# A nanobody against a HicB-like antitoxin

The surface this nanobody covers spans a helical face, neighbouring strands and several loops, mixing hydrophobic side chains with charged ones. It belongs to a Chlamydiota protein that contains a HicB-like antitoxin domain.

Target sequence: MVTKKEIQKYVDMPWSYTVEQEDGYFIVYVNELPGICTDAKTINGAMKDIKEAITAAIELYLDQGKEIPIPINKAKFRGKIAYRTSAKRHYMIAKIAHQKHKSLSKTLDALVDAGMDHTHLSAG

Starting nanobody sequence: EVKLVESGGGLVQPGGSLRLSCAASGFTFRFFFMAWYRQTPGKQRDLVADILSPVRINYGDSVKGRFTISRDNTKNTVYLQMNSLKPEDTAVYYCTAVFRTSPVVTESDYSWGQGTQVTVSS

Backbone model:
């Protein structure tokens, strides 16, 4: 059984929002929880409802056994990754880079992009 | 538990109209994306229309201008008004709710109703 304390933990996470204005309505989306939104004639009304919407989604998804996404701050990511790997893999990546006349960074980009295509992960 | 029950299908002449309904329960309806799909035997389900918000409605190309999706959040019901029906609209029509936890949608993200038959013939 999912507890109110467990649900509140997720509700209190730093979710990010997109607000749109259309036809006299304010529409609020939760970026990390696609498929839910709230709308109202005022921004305050739509934002009041968004906590309820997140609560409803979290409760439902936990009851279904789904993994809840954890919001992350894209602004913290500047493209620098500290990567430690085996000597064998390091050599193989360097060999590909040399053969393709590309930097190590560009070679890693290509390999990661190919891998992302096969995992159905989107680079959001 | 999530339940979706379609109704309103039937036999109609070309040029006629039908209104499909889908009664939803087991979740807080007003916060979630709803859609209609249709399927003919031996083919994959095709998107007919979806509604995310009052201003976020999408239609399949073959039904634009003839079909209207709507929802009533006080009745937990989504509707499909089908006008100017053609024989190629003959299919089983399914209501669905999509419960997404990521940008990548998987089959387990869909909750489906039982379907309602629409037959357009003279």
């Amino acid at each position: 059984m999912v507890t109110k304390k467990e649900i509140q933990k997720y509700v209190d996470m730093p979710w990010s929002y997109t607000v749109e204005q259309e036809d006299g309505y304010f529409i609020v989306y939760v970026n990390e929880l696609p498929g839910i939104c709230t709308d109202a004639k005022t921004i305050n009304g739509a934002m009041k409802d968004i906590k309820e919407a997140i609560t409803a989604a979290i409760e439902l998804y936990l009851d279904q056994g789904k993994e809840i996404p954890i919001p992350i701050n894209k602004a913290k990511f500047r493209g620098k990754i500290a990567y430690r790997t085996s000597a064998k893999r390091h050599y193989m990546i360097a060999k590909i880079a040399h053969q393709k006349h590309k930097s190590l960074s560009k070679t890693l980009d290509a390999l990661v992009d190919a891998g992302m295509d096969h995992t159905h992960l989107s680079a959001g | 538990e999530v339940k979706l029950v379609e109704s309103g299908g039937g036999l109609v002449q070309p040029g006629g109209s039908l209104r499909l309904s889908c009664a939803a329960s087991g979740f807080t309806f007003r916060f979630f994306f709803m859609a209609w799909y249709r399927q003919t035997p031996g083919k994959q389900r095709d998107l007919v229309a979806d509604i995310l918000s009052p201003v976020r409605i999408n239609y399949g190309d073959s039904v634009k201008g003839r079909f209207t999706i709507s929802r009533d959040n006080t009745k937990n019901t989504v509707y499909l008004q089908m006008n100017s029906l053609k024989p190629e609209d003959t299919a089983v029509y399914y209501c669905t709710a999509v419960f997404r936890t990521s940008p990548v949608v998987t089959e387990s993200d869909y909750s489906w109703g039982q379907g309602t038959q629409v037959t357009v013939s003279s």

All structures and outcomes here come from computational prediction, with nothing measured at the bench. Each candidate carries one or more binder mutations and is compared with the parent, the best design so far. Residues are numbered sequentially along each chain, not by an antibody scheme, and the nanobody's binding loops are called CDR1, CDR2 and CDR3.

## CDR1 and CDR3 around the helical face

Would you expect R30K/F31M to loosen this binder's hold on the target?

Result: Yes, the predicted hold loosens greatly. In the parent's CDR1, R30 forms a salt bridge with target E52, while F31 rests against target T38, E52, A53 and A56. The candidate cannot be placed reliably, so its contacts are unknown. Lysine keeps the charge whereas methionine gives up an aromatic ring, but this pair alone cannot show which change matters.

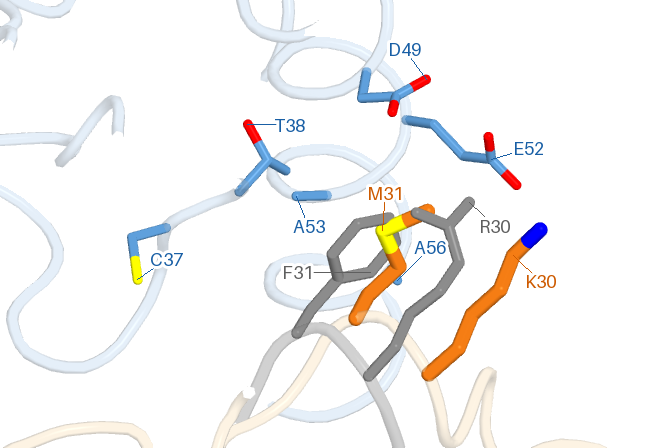
R30K/F31M near target T38, E52, A53 and A56, with old side chains gray, new ones orange and target residues blue. The close-ups each come from a single predicted structure, whose polar contacts are dashed; some don't hold up in repeat predictions, and the text doesn't count them.

Where does F99I stand relative to the parent in binding the target?

Result: Behind it, by prediction. Like the phenylalanine it replaces in CDR3, isoleucine lies against target L60 and Y61. Elsewhere, binder F32 loses contact with target Y61, and binder T101 gains target P69. A broad ring may fill this hydrophobic patch and support its neighbours better than a smaller, branched side chain.

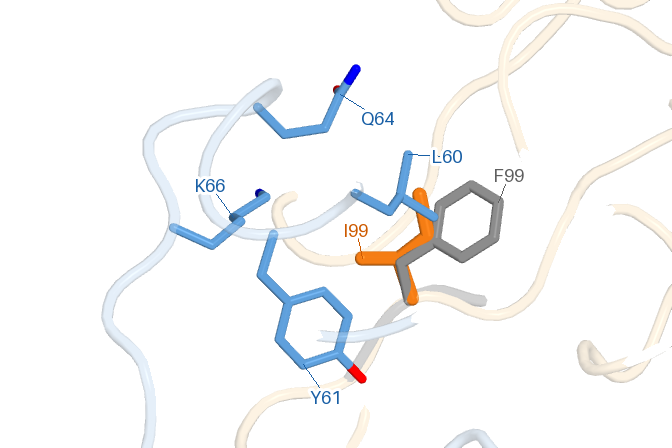
F99I beside target L60, Y61, Q64 and K66.

Would D109S bind the target better or worse than the parent?

Result: Far worse, as modelled. D109 in CDR3 forms a salt bridge with target K66, which the neutral serine hardly reaches. Binder R100 also loses its contacts with target P34 and Y61, and binder F32 loses target Y61. New packing on target A56 and L60 does not compensate, suggesting that the charge pair helps position the whole loop.

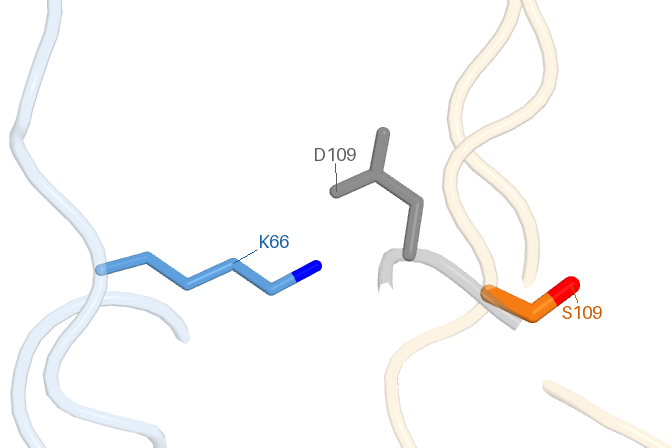
D109S beside target K66.

Is binding to the target worse or better with F32A?

Result: Predicted binding is much worse. F32 in CDR1 nestles among target I36, A57, L60 and Y61. With only alanine's methyl group there, no dependable binding arrangement emerges. The ring probably anchors the binder by covering this hydrophobic surface.

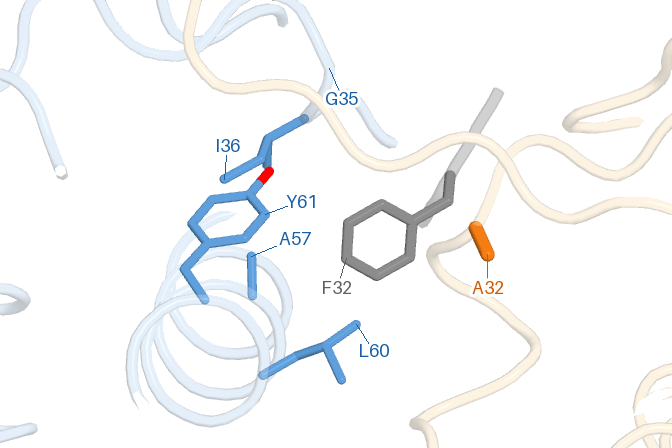
F32A among target G35, I36, A57, L60 and Y61.

## CDR2 and the neighbouring loops

Would you expect L52R to loosen the binder's hold?

Result: No, the computed hold tightens, and this candidate becomes the parent. Both leucine and arginine at this CDR2 position only graze target Y29 and C37. Binder F33, however, now meets target Y29, G35 and I36, while binder R56 loses its hydrogen bond to target Y29. The benefit may be indirect, since arginine's own contacts do not explain it.

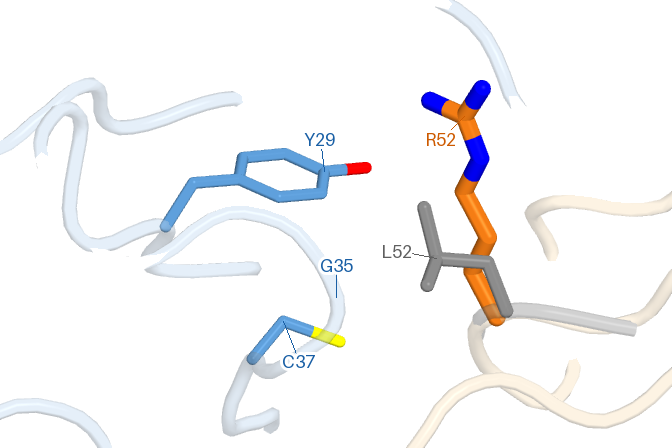
L52R near target Y29, G35 and C37.

Where does S53K/R100K stand against the parent?

Result: Behind it in predicted binding. In CDR2, S53 touches target D39; lysine adds a salt bridge there and reaches target C37. In CDR3, K100 keeps arginine's contact with target P34, adding target G35 and a backbone hydrogen bond to target Y61. These apparent gains do not explain the decline, and neither mutation can be blamed alone.

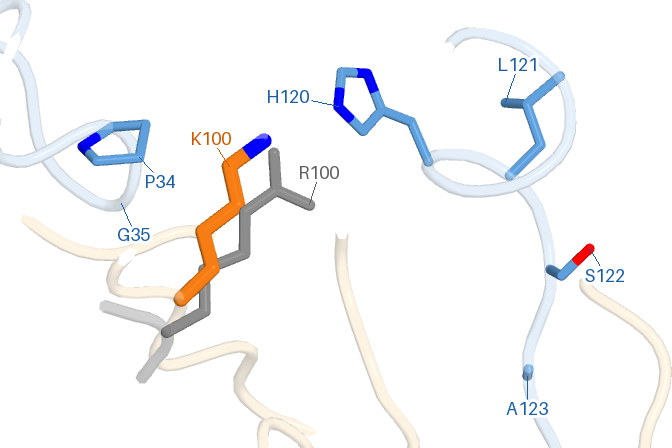
R100K near target P34, G35 and H120 through A123.

Would F27T/S102T bind better or worse than the parent?

Result: Worse, according to the prediction. F27 in CDR1 leans on target L60, whereas threonine only skims target A56 and E59. In CDR3, position 102 loses its faint contact with target P34. Binder F32 and S53 lose packing on target Y61 and D39 respectively, although binder V2 and R30 find new contacts. Reduced hydrophobic coverage is a plausible cause, but the mutations are not separated here.

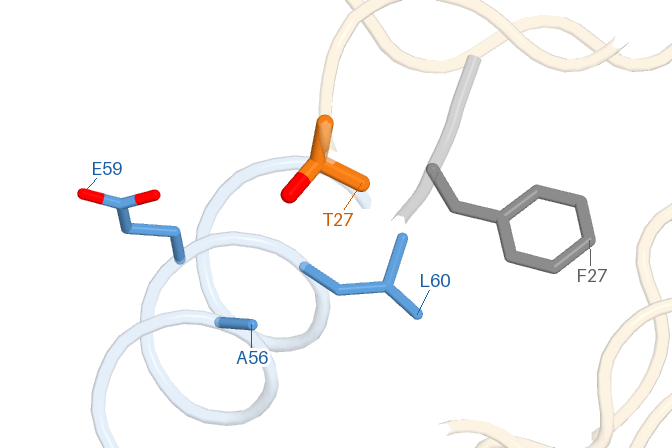
F27T beside target A56, E59 and L60.

## CDR3 and the charged contacts

Is binding worse or better with S108T?

Result: Neither; predicted binding is about the same, and the parent stays. S108 in CDR3 scarcely meets target K66, while T108 makes a backbone hydrogen bond to it. Binder F33 and R52 also reach the target's terminal G124. Polar groups give up bonds to water when they pair, which may be why these additions bring no clear benefit.

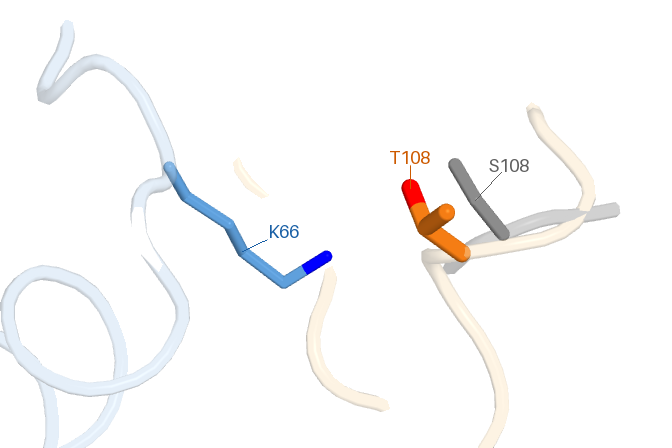
S108T beside target K66.

Would you expect R30K alone to loosen the hold?

Result: No, the modelled hold is essentially unchanged, and R30 is retained. Arginine's salt bridge with target E52 gives way to a glancing lysine contact, so that bridge appears dispensable. This points toward F31M as the trouble in R30K/F31M, although that pair is made on a different parent.

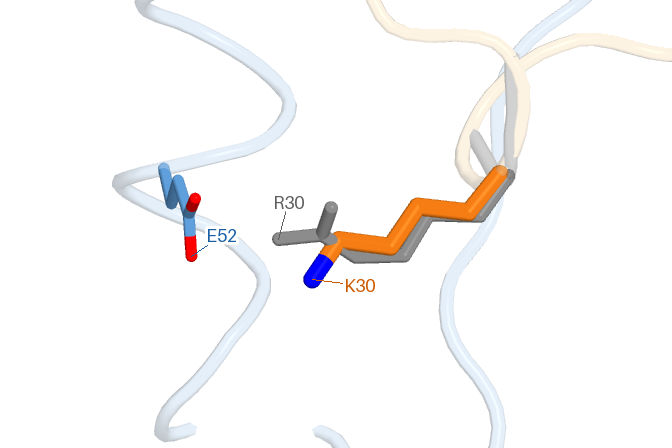
R30K beside target E52.

Where does F99N stand relative to the parent?

Result: Behind it in computed binding. Asparagine still touches target L60 and Y61 and adds hydrogen bonds to target Q64 and K66. Yet binder F32 loses target Y61, just as with F99I. A hydrophobic and a polar replacement both fall short, suggesting that the ring's size and shape matter at position 99.

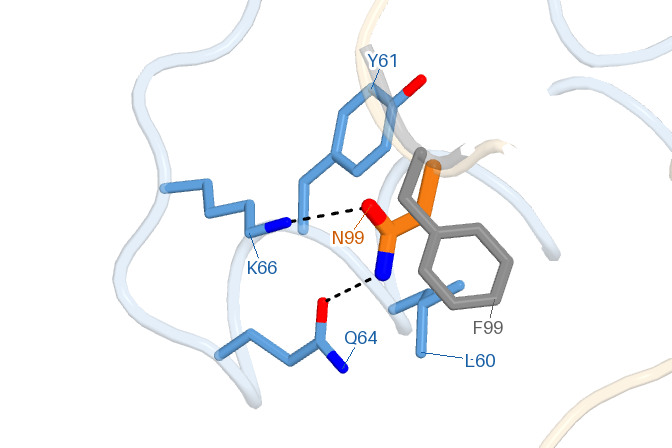
F99N among target L60, Y61, Q64 and K66.

Would R100P bind better or worse than the parent?

Result: Neither; it is predicted to bind about equally and is not carried forward. Proline keeps arginine's contact with target P34, adds target G35 and L121, and has a backbone hydrogen bond to target Y61. Binder R56 also regains its bond to target Y29. This CDR3 position seems not to require a positive charge.

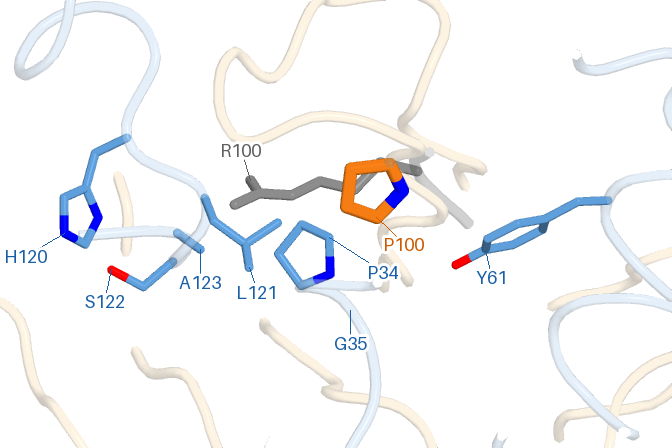
R100P near target P34, G35, Y61 and L121.

## CDR1 and the middle of CDR3

Is binding worse or better with F29V/F31Y?

Result: Predicted binding is better, and both CDR1 mutations enter the parent. Position 29 has no lasting target contact before or after. Y31 keeps phenylalanine's backbone pairing with target C37 and its packing on target T38, E52 and A53. It trades target D49 for A56 and adds a hydrogen bond to target E52, as a hydroxyl-bearing ring can.

Elsewhere, binder R30 forms a salt bridge with target D49, and binder R52 engages target C37 and the P34 backbone, while binder F27 and F33 lose packing. With so much shifting, neither mutation earns the credit alone.

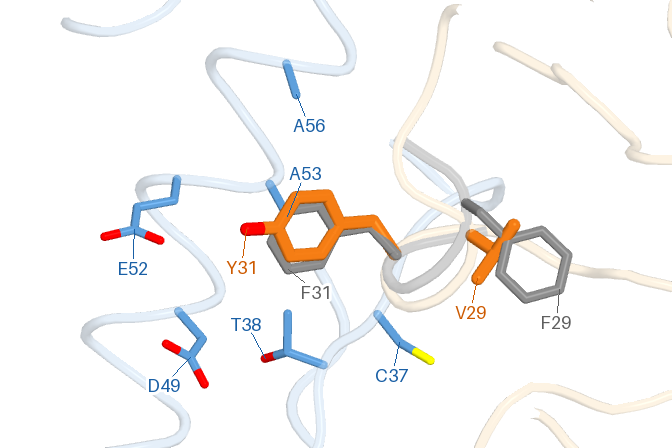
F29V/F31Y with target C37, T38, D49, E52, A53 and A56.

Would you expect R30K to loosen the hold of this new parent?

Result: No, the predicted hold stays about level, and the parent is kept. Lysine preserves the salt bridge that arginine now makes with target D49, and binder T101 gains contact with target P69. Either positive side chain appears to suit this acidic spot.

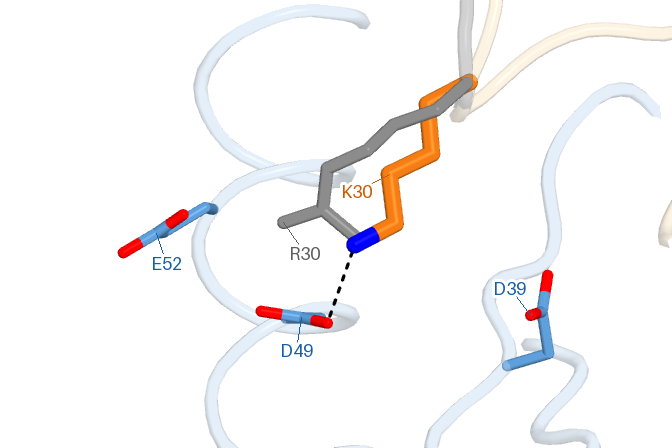
R30K near target D39, D49 and E52.

Where does Y31F/T101A stand against the parent?

Result: Level with it in modelled binding, so neither mutation is adopted. F31 retains the backbone pairing with target C37 and most of tyrosine's packing, but loses target A56 and the hydrogen bond to target E52. In CDR3, alanine touches target Y61 and K66 as threonine does. Unless the mutations offset each other, the tyrosine hydroxyl adds little, which cautions against crediting it for the gain from F29V/F31Y.

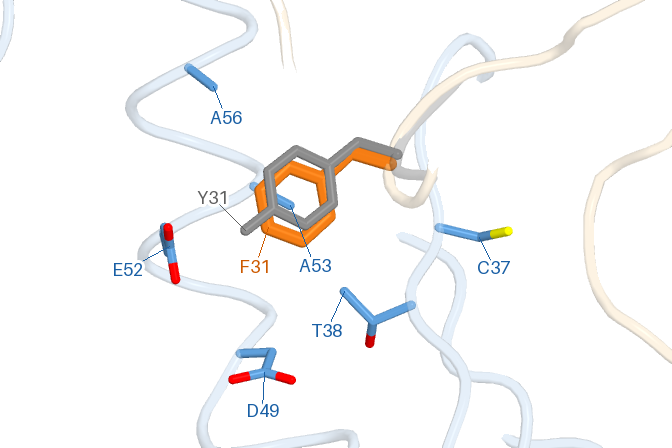
Y31F beside target C37, T38, E52, A53 and A56.

Would S102T alone bind better or worse than the parent?

Result: About the same, by prediction, and S102 stays. Both residues merely brush target P34. Binder R100 gains a hydrogen bond to that residue's backbone and binder T101 reaches target P69, without evident benefit. This makes F27T the likelier liability in F27T/S102T, though the parents differ.

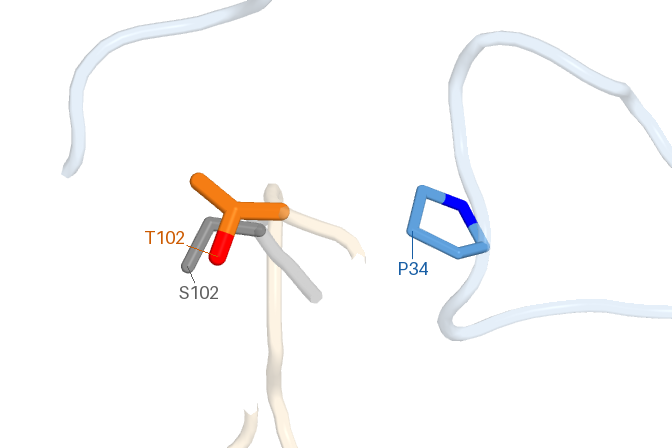
S102T beside target P34.

Is binding worse or better with T101L?

Result: Computed binding is worse. Leucine keeps threonine's contacts with target Y61 and K66 and extends to target P69. Binder R30 gains a bond to the backbone of target D39, but binder F99 loses its backbone hydrogen bond to target K66. Since alanine appears tolerated at 101, leucine's bulk may be nudging CDR3 out of place.

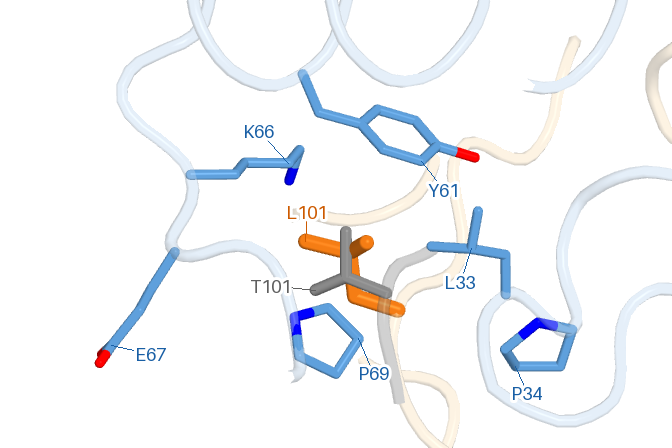
T101L among target P34, Y61, K66 and P69.

## CDR1 and CDR2 along the target's central loop

Would you expect F33E to loosen the binder's hold?

Result: No, the hold is predicted to tighten, and the mutation is carried forward. In this parent, F33 in CDR1 makes only marginal contact with target G35, and glutamate does likewise. No contacts change elsewhere, so they offer no explanation for why an acid fares better here than an aromatic ring.

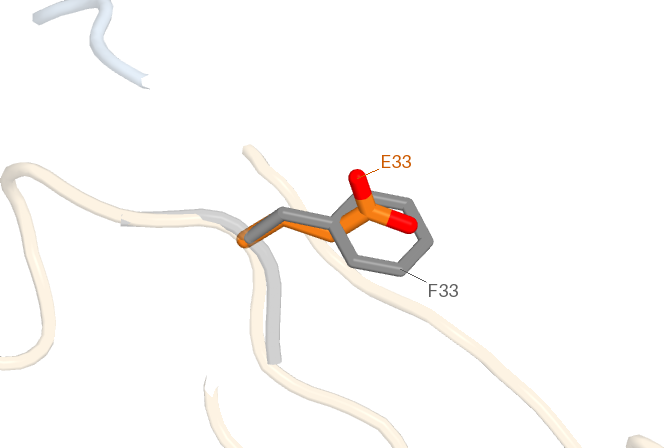
F33E, with no target residue near enough to be drawn.

Where does Y31H/R52F stand relative to the parent?

Result: Behind it in predicted binding. H31 keeps the backbone pairing with target C37 and contact with target A53, but loses tyrosine's contacts with target T38, E52 and A56. F52 lies against target Y29, G35, I36 and C37, yet its ring cannot replace arginine's hydrogen bonds to the backbone of target P34 and I36. Either loss, or both, could account for the decline.

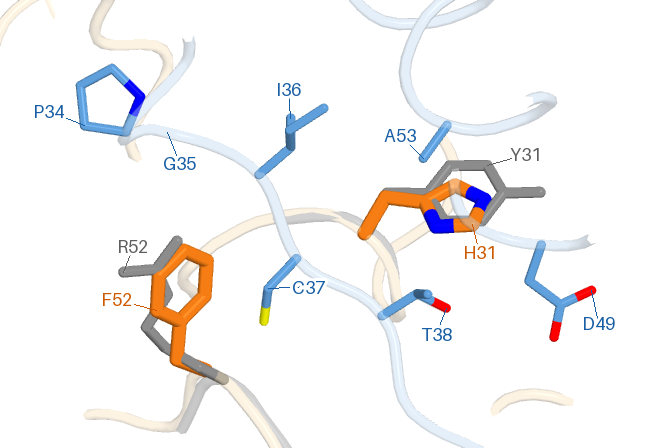
Y31H/R52F near target P34 through T38, D49 and A53.

## The whole interface

The best design carries F29V/F31Y/F33E/L52R. It is predicted to bind far better than the starting nanobody, and its interface is modelled with confidence.

Final sequence: EVKLVESGGGLVQPGGSLRLSCAASGFTVRYFEMAWYRQTPGKQRDLVADIRSPVRINYGDSVKGRFTISRDNTKNTVYLQMNSLKPEDTAVYYCTAVFRTSPVVTESDYSWGQGTQVTVSS

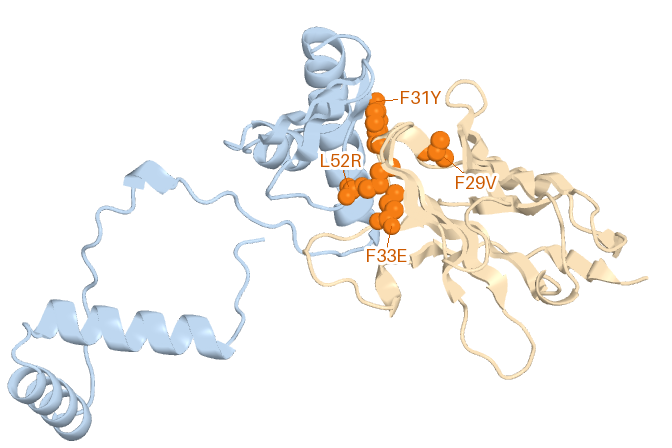
The final complex, with the target pale blue, the binder pale orange and side chains that differ from the start as orange spheres.

The predictions favor a binder that lays aromatic rings across the target's helical face. Binder F32 and F99 cover the hydrophobic patch around target L60 and Y61, while tyrosine or phenylalanine at binder position 31 covers target T38, E52 and A53 and pairs its backbone with target C37.

Around those rings, they favor well-placed charges. The clearest case is binder D109 opposite target K66. Arginine is preferred at binder position 52, where it finally bonds to the backbone of the target's central loop, and either arginine or lysine serves at 30. Glutamate is favored over phenylalanine at 33, for no visible reason. Binder R56 also pairs with target E20 and E22, and framework R71 with target D39, though neither is tested by mutation.

The predictions argue against shrinking the binder's central aromatic residues, removing the acid at 109 or putting a bulky leucine at 101. They also give little reason to pursue extra contacts for their own sake, since added hydrogen bonds and salt bridges often leave computed binding unchanged or accompany a decline.